The target was a dinitrogenase iron-molybdenum cofactor biosynthesis domain-containing protein from Methanobacteriales.

Target sequence: MKIAVATSDQVNTDHFGRAKGFAIYQWDGDELEFVEYLPTNINPEEKHQWQKGLSILGDCEVIIAAQVGMKAKYGIKKANLKLVEEEGTVEEVLERFIKHEKFMSNL

Starting nanobody, numbered sequentially along the chain: QVQLQESGGGLVQAGGSLRLSCAASGNPVSNMHVGWYRQAPGKEREFVAGIWASVITYADSVKGRFTISRDNAKNTVYLQMNSLKPEDTAVYYCAALEDDGDEVYWGQGTQVTVSS

The two are predicted to dock like this:
């Protein structure tokens, strides 16, 4: 499972459409591994920049962001991606997401 | 200690609707992973739907027919079941896992029976 976390400083989650990039992680059901940081070249002062972010996520299955605008939510849904809107550090939000995946599967 | 009480089960005709409630005490539902599971006679318990923070997940067999929701003021999680089929007949259980805990808490279950 590939997970993309919207982040500008690689410490905190950020707004999907304004983040400077995405931290990409691979989760195999047991181990979480950092893969790469993908810069988006987003200009936060320009409108409709969320499409640039979405275009670089390739084979990701899950997107984590602190906030997501309504148009971006629609685009993520049409791309068949799971969206997690969760504030916090990248580490904290990934921990909570993995805990939830394990909760749903361990019954 | 978290306690969960399910309600809203019963007998309904195929194509009908029911709403299940899971009332929680001991921790706010906003601080928990909450899920609905079901077990039909002679079958293993299976996941139905889950809610945590902004994340909602459905089993493929119920997508488009069932809706999970949360009311934080009432500390209750709901399962709206529409377009019910006989194969949805089961005991439905609410389960919860606290964000900072390791133990899954279970309700007693509520029977749903869908007649053709």
């Amino acid at each position: 499972m590939k997970i993309a976390v919207a982040t500008s400083d690689q410490v905190n989650t950020d707004h999907f459409g304004r983040a400077k990039g995405f931290a990409i992680y691979q989760w195999d059901g047991d181990e979480l591994e950092f893969v790469e940081y993908l810069p988006t070249n987003i200009n936060p002062e320009e409108k409709h920049q969320w499409q640039k972010g979405l275009s670089i996520l390739g084979d990701c299955e899950v997107i984590i962001a602190a906030q997501v605008g309504m148009k971006a939510k629609y685009g993520i849904k049409k791309a068949n991606l799971k969206l997690v809107e969760e504030e916090g550090t990248v580490e904290e939000v990934l921990e909570r997401f993995i805990k939830h995946e394990k909760f749903m599967s361990n019954l | 200690q978290v306690q969960l009480q399910e309600s809203g089960g019963g007998l309904v005709q195929a194509g009908g609707s029911l709403r299940l409630s899971c009332a929680a005490s001991g921790n706010p539902v906003s601080n928990m992973h909450v899920g609905w599971y079901r077990q039909a006679p002679g079958k293993e318990r299976e996941f139905v739907a889950g809610i945590w923070a902004s994340v909602i997940t459905y089993a493929d067999s119920v997508k488009g027919r069932f809706t999970i929701s949360r009311d934080n003021a009432k500390n209750t999680v709901y399962l709206q079941m529409n377009s019910l089929k006989p194969e949805d007949t089961a005991v439905y259980y609410c389960a919860a896992l606290e964000d900072d805990g390791d133990e899954v808490y279970w309700g007693q279950g509520t029977q749903v029976t869908v007649s053709s």

All structures and binding effects described here were computed, and only experiments could confirm them.

The first variant carried V55L in CDR2 and was expected to be a stronger binder than the starting design. Valine had rested against target V84, whereas leucine reached K82 and F97 as well. The longer side chain probably covered more of this largely nonpolar patch. The variant became the incumbent, the design on which further substitutions were made.

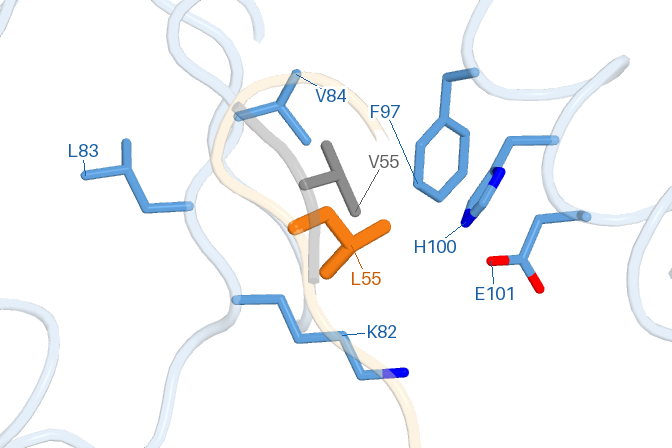
V55L near target K82, V84 and F97, with the old side chain in gray, the new one in orange and target residues in blue. Here and below, any dashes link polar atoms that lie close in one sampled model; the discussion ignores those that don't recur across predictions.

For D99F in CDR3, the predicted effect was positive. Aspartate had placed a negative charge near target E86. Phenylalanine removed that charge, lay against target R96 and preserved the backbone hydrogen bond to target K99. Binder H33 also gained packing and a hydrogen bond with R96, although binder W52 lost contact with E86 and binder L97 with K99. Relief of repulsion and the new packing may both have helped, and D99F was retained.

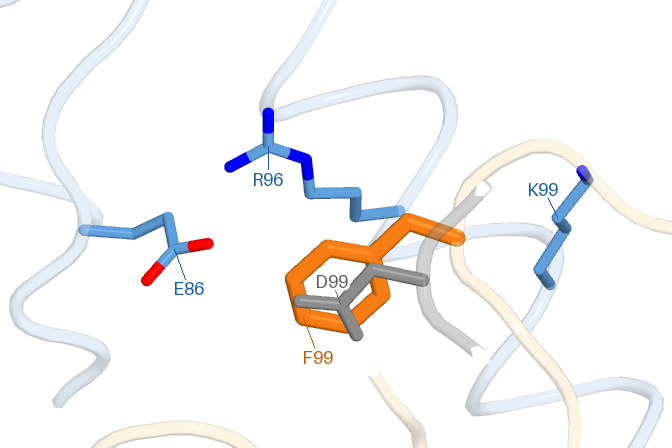
D99F with target E86, R96 and K99.

With F99I, the nanobody was expected to be a weaker binder. Isoleucine still touched target R96, but the backbone hydrogen bond to target K99 disappeared, as did the bond from binder H33 to the R96 backbone. A new salt bridge between binder D100 and R96 apparently did not compensate, and phenylalanine stayed.

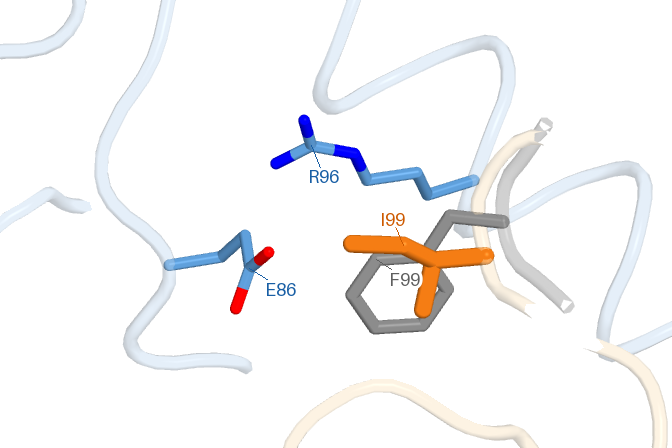
F99I beside target E86 and R96.

T57P+F99S, spanning CDR2 and CDR3, had a strongly negative predicted effect. In the incumbent, threonine lay against target M104 and phenylalanine against target R96, but the variant could not be placed reliably on the target. Proline might have distorted the backbone, and serine offered little packing surface. Their effects could not be separated, and both were discarded.

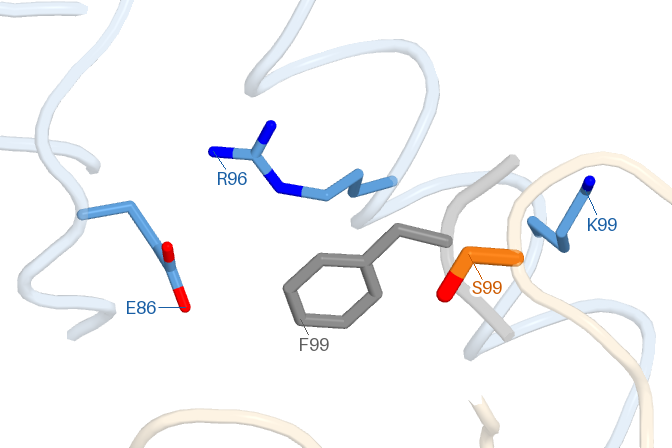
F99S, from T57P+F99S, with target E86, R96 and K99.

The CDR2 variant W52H was expected to be a stronger binder. Tryptophan had spread across target V84, R96, F97 and H100. The smaller histidine kept R96 and H100 and formed a hydrogen bond to target E86. Nearby, binder A53 settled against E86 and binder L55 against F97, while contacts with target K82 and the backbones of L83 and R96 were lost. A compact ring with a polar group plausibly suited this partly charged site, and W52H joined the incumbent.

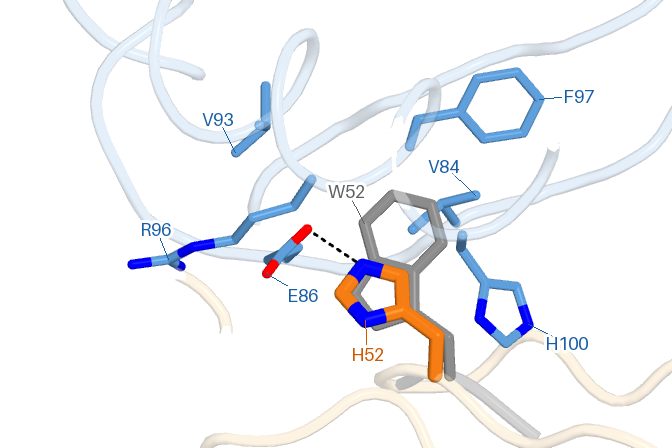
W52H among target V84, E86, R96, F97 and H100.

The predicted effect of V104M in CDR3 was strongly negative. Valine had fitted against target F103 and L107, and with methionine no credible binding arrangement emerged. A long, flexible side chain may have been a poor replacement for a short, branched one, so the incumbent stood.

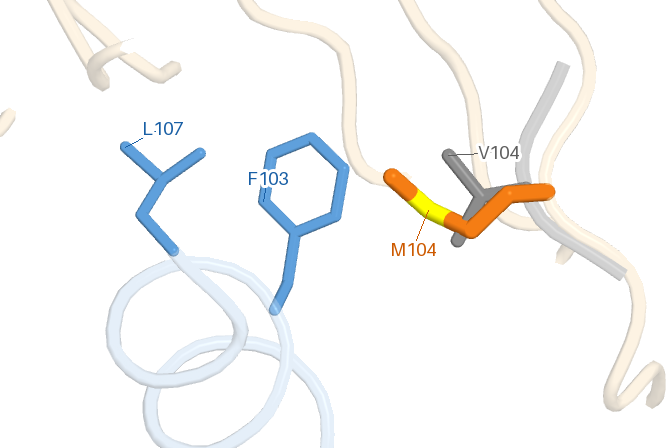
V104M with target F103 and L107.

S54Y in CDR2 gave a design expected to be a much weaker binder, and it was dropped. Serine had made a hydrogen bond to the backbone of target E85, in a strand. The tyrosine variant yielded no dependable complex, perhaps because its ring could not fit so close to that backbone.

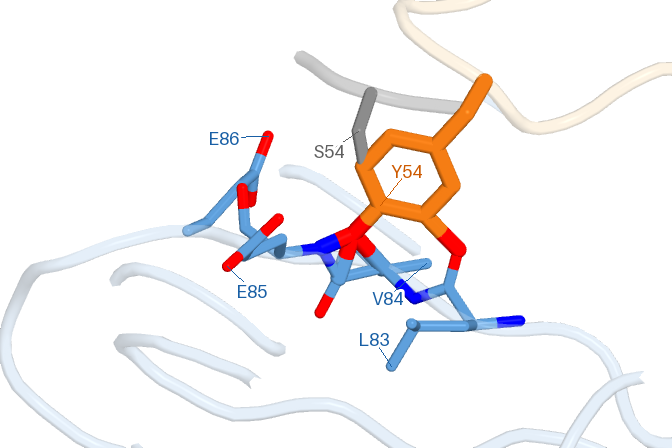
S54Y alongside target L83, V84, E85 and E86.

At the same position, S54K had a strongly negative predicted effect and was also rejected. Its binding geometry was too uncertain to interpret. Taken with tyrosine, lysine suggested that the site needed a small side chain able to bond to the target strand at short range.

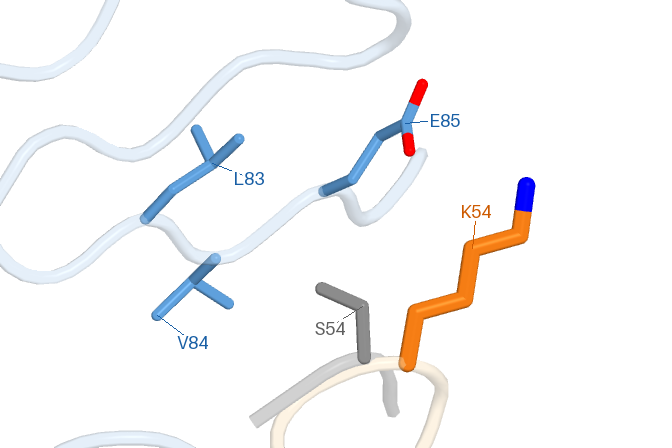
S54K alongside target L83, V84 and E85.

The variant carrying H33S in CDR1 was expected to be a weaker binder. Histidine had contacted R96, K99, H100 and F103 along the target helix. Serine preserved the hydrogen bond to H100 and still touched F103, but no longer reached R96 or K99, and several contacts shifted elsewhere. The ring's breadth therefore seemed to matter beyond its hydrogen bond, and histidine was kept.

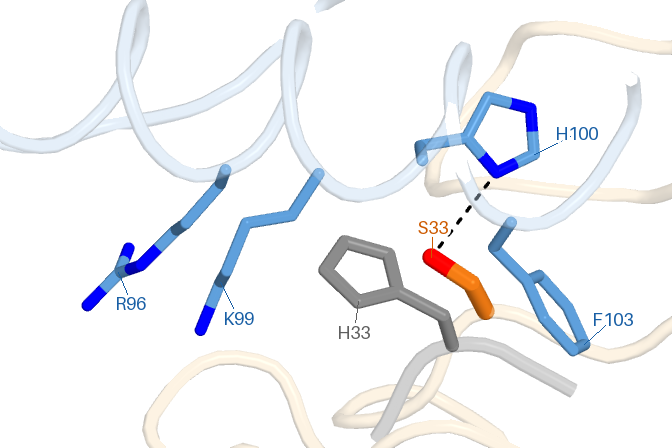
H33S with target R96, K99, H100 and F103.

For D100N in CDR3, the predicted effect was neutral. Both aspartate and asparagine only grazed target K99, which may explain why the charge mattered little. Added contacts from binder S54 to target L83 and from binder L55 to target K82 brought no evident benefit, and the substitution was not adopted.

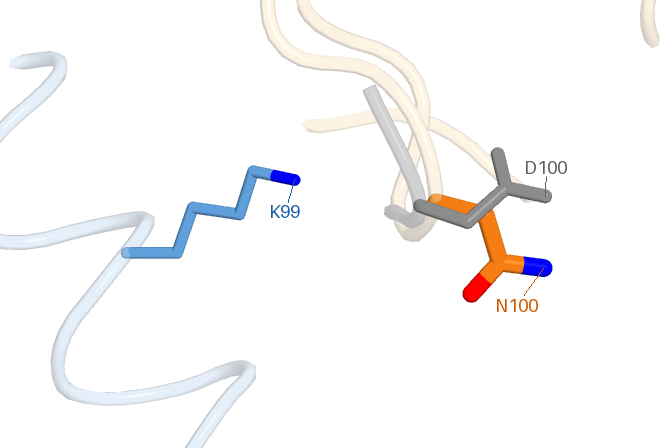
D100N near target K99.

V34M+V104T, in CDR1 and CDR3, was expected to be a stronger binder and became the incumbent. Position 34 remained at the fringe of target H100 and F103. Threonine, similar in shape to valine, held on to F103 but gave up target L107. Binder framework residues Y37 and W106 also left L107, while Y37 gained packing against target N106 and a hydrogen bond to its backbone. This rearrangement at the target's C-terminus may have helped, but neither substitution was tested alone.

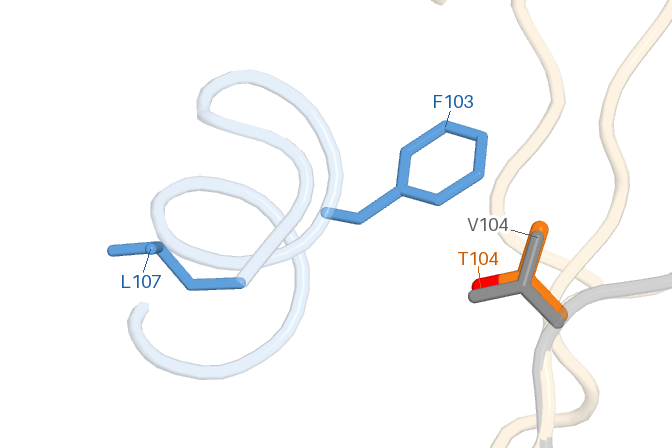
V104T, from V34M+V104T, with target F103 and L107.

The CDR2 pair G50A+H52K had a strongly negative predicted effect. Alanine added contact with target M104, and lysine replaced the hydrogen bond to target E86 with a salt bridge while still touching target R96 and H100. However, binder A53 separated from E86, binder L55 left target F97, and binder Y37 lost its bond to target N106. These losses may have outweighed the local gains. Either substitution could have been responsible, and neither was kept.

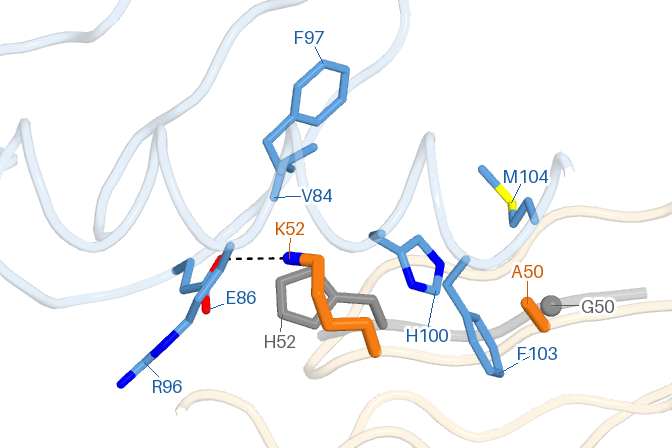
G50A+H52K with target residues including E86, R96, H100 and M104.

With E98P in CDR3, predicted binding was essentially unchanged. Glutamate had made only marginal contact with target K99, and the proline backbone accepted a hydrogen bond from that residue. The glutamate side chain thus appeared dispensable, but the incumbent remained in place.

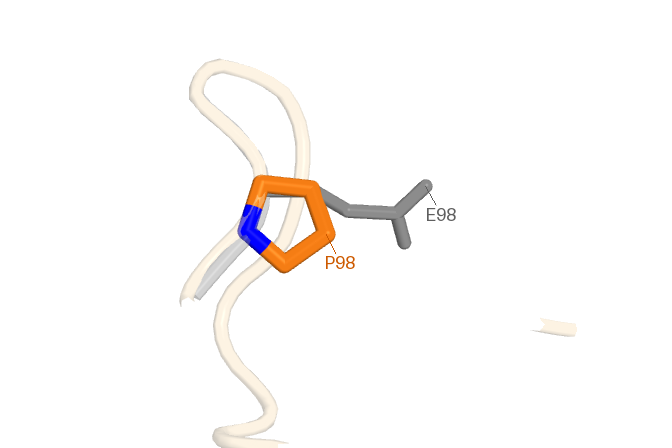
E98P, with no target residue close enough to be drawn.

F99P was expected to make the nanobody a much weaker binder and was set aside. Phenylalanine had engaged target R96 through its ring and target K99 through its backbone, whereas the proline variant had no trustworthy placement. Removing the ring while constraining the loop could have disrupted both interactions.

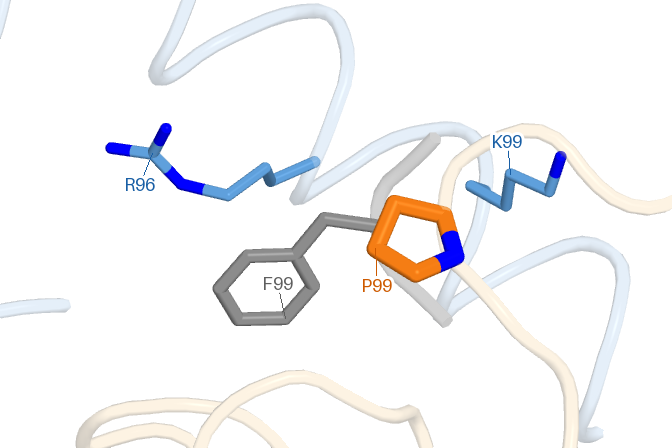
F99P with target R96 and K99.

The predicted effect of A96V in CDR3 was strongly negative. Alanine had scarcely reached target F103, so its contacts did not explain why valine left no convincing complex. The extra bulk might have disturbed the base of the loop, and alanine was retained.

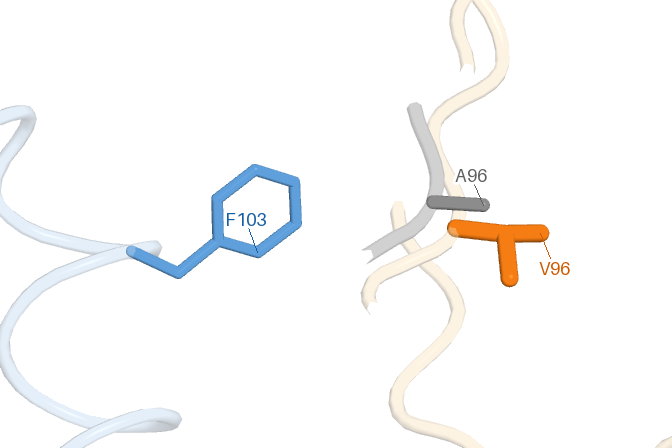
A96V near target F103.

The H52Y variant was expected to bind about as well as the incumbent. Tyrosine kept the packing against target R96 and H100 and added target V84 and F97. In exchange, target E86 lost both the hydrogen bond and its contact with binder A53. Broader packing could apparently stand in for that bond, although the larger tryptophan had fared worse. Histidine stayed.

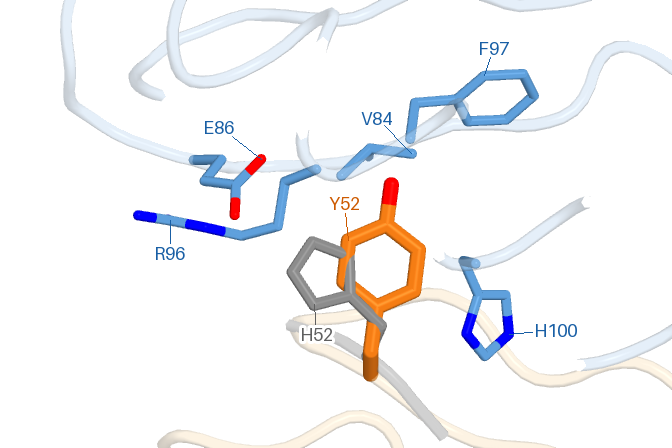
H52Y among target V84, E86, R96, F97 and H100.

F99M had a strongly negative predicted effect and was not carried forward. Methionine preserved both the contact with target R96 and the backbone bond to target K99, and only the packing of binder Y37 against target N106 was lost. These contacts did not account for so large an effect. Across the variants at position 99, a reasonable inference was that a flat aromatic ring suited arginine, perhaps through a cation–π interaction.

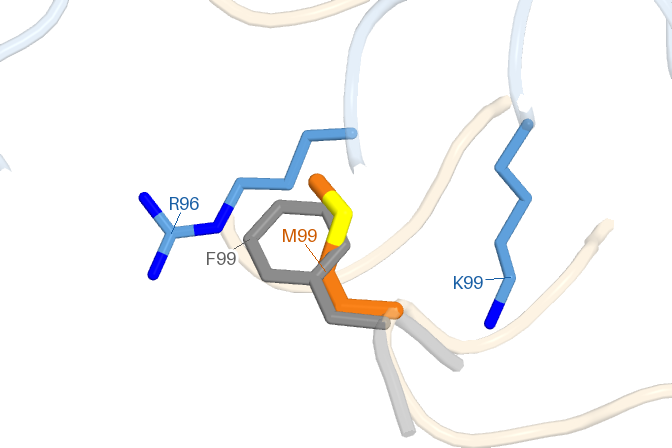
F99M with target R96 and K99.

The best design overall was V34M+W52H+V55L+D99F+V104T. It was expected to be a much stronger binder than the starting nanobody, although its interface was modelled with only moderate confidence.

Final sequence: QVQLQESGGGLVQAGGSLRLSCAASGNPVSNMHMGWYRQAPGKEREFVAGIHASLITYADSVKGRFTISRDNAKNTVYLQMNSLKPEDTAVYYCAALEFDGDETYWGQGTQVTVSS

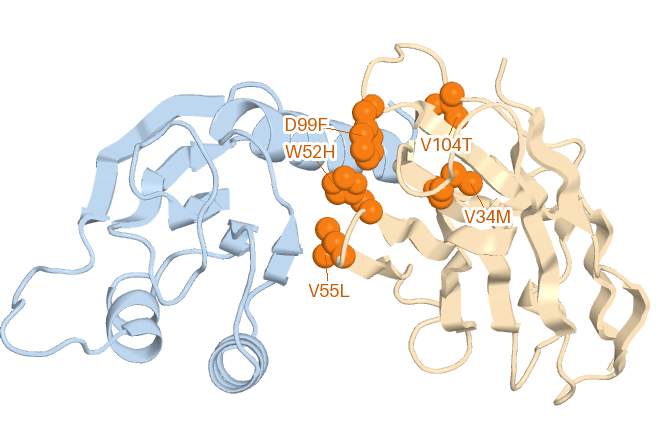
The final complex, with the target in pale blue, the binder in pale orange and side chains that differ from the start as orange spheres.

The predictions favored a binder that covered both the target helix from R96 to M104 and the strand around V84 to E86. Against the helix, they preferred histidine at binder position 33 and phenylalanine at 99, supported by binder L97, F47 and T57, with Y37 bonding to the target's C-terminal backbone. Toward the strand, they favored a single ring with a polar group at 52 (histidine or tyrosine), a small hydrogen-bonding serine at 54 and a hydrophobic leucine at 55. Beside target F103, binder position 104 suited a short, branched side chain, with threonine favored in combination with M34. The predictions argued against large side chains at binder position 54, added bulk at 96 or 104, serine at 33, the G50A+H52K pair, and every nonaromatic residue tried at 99.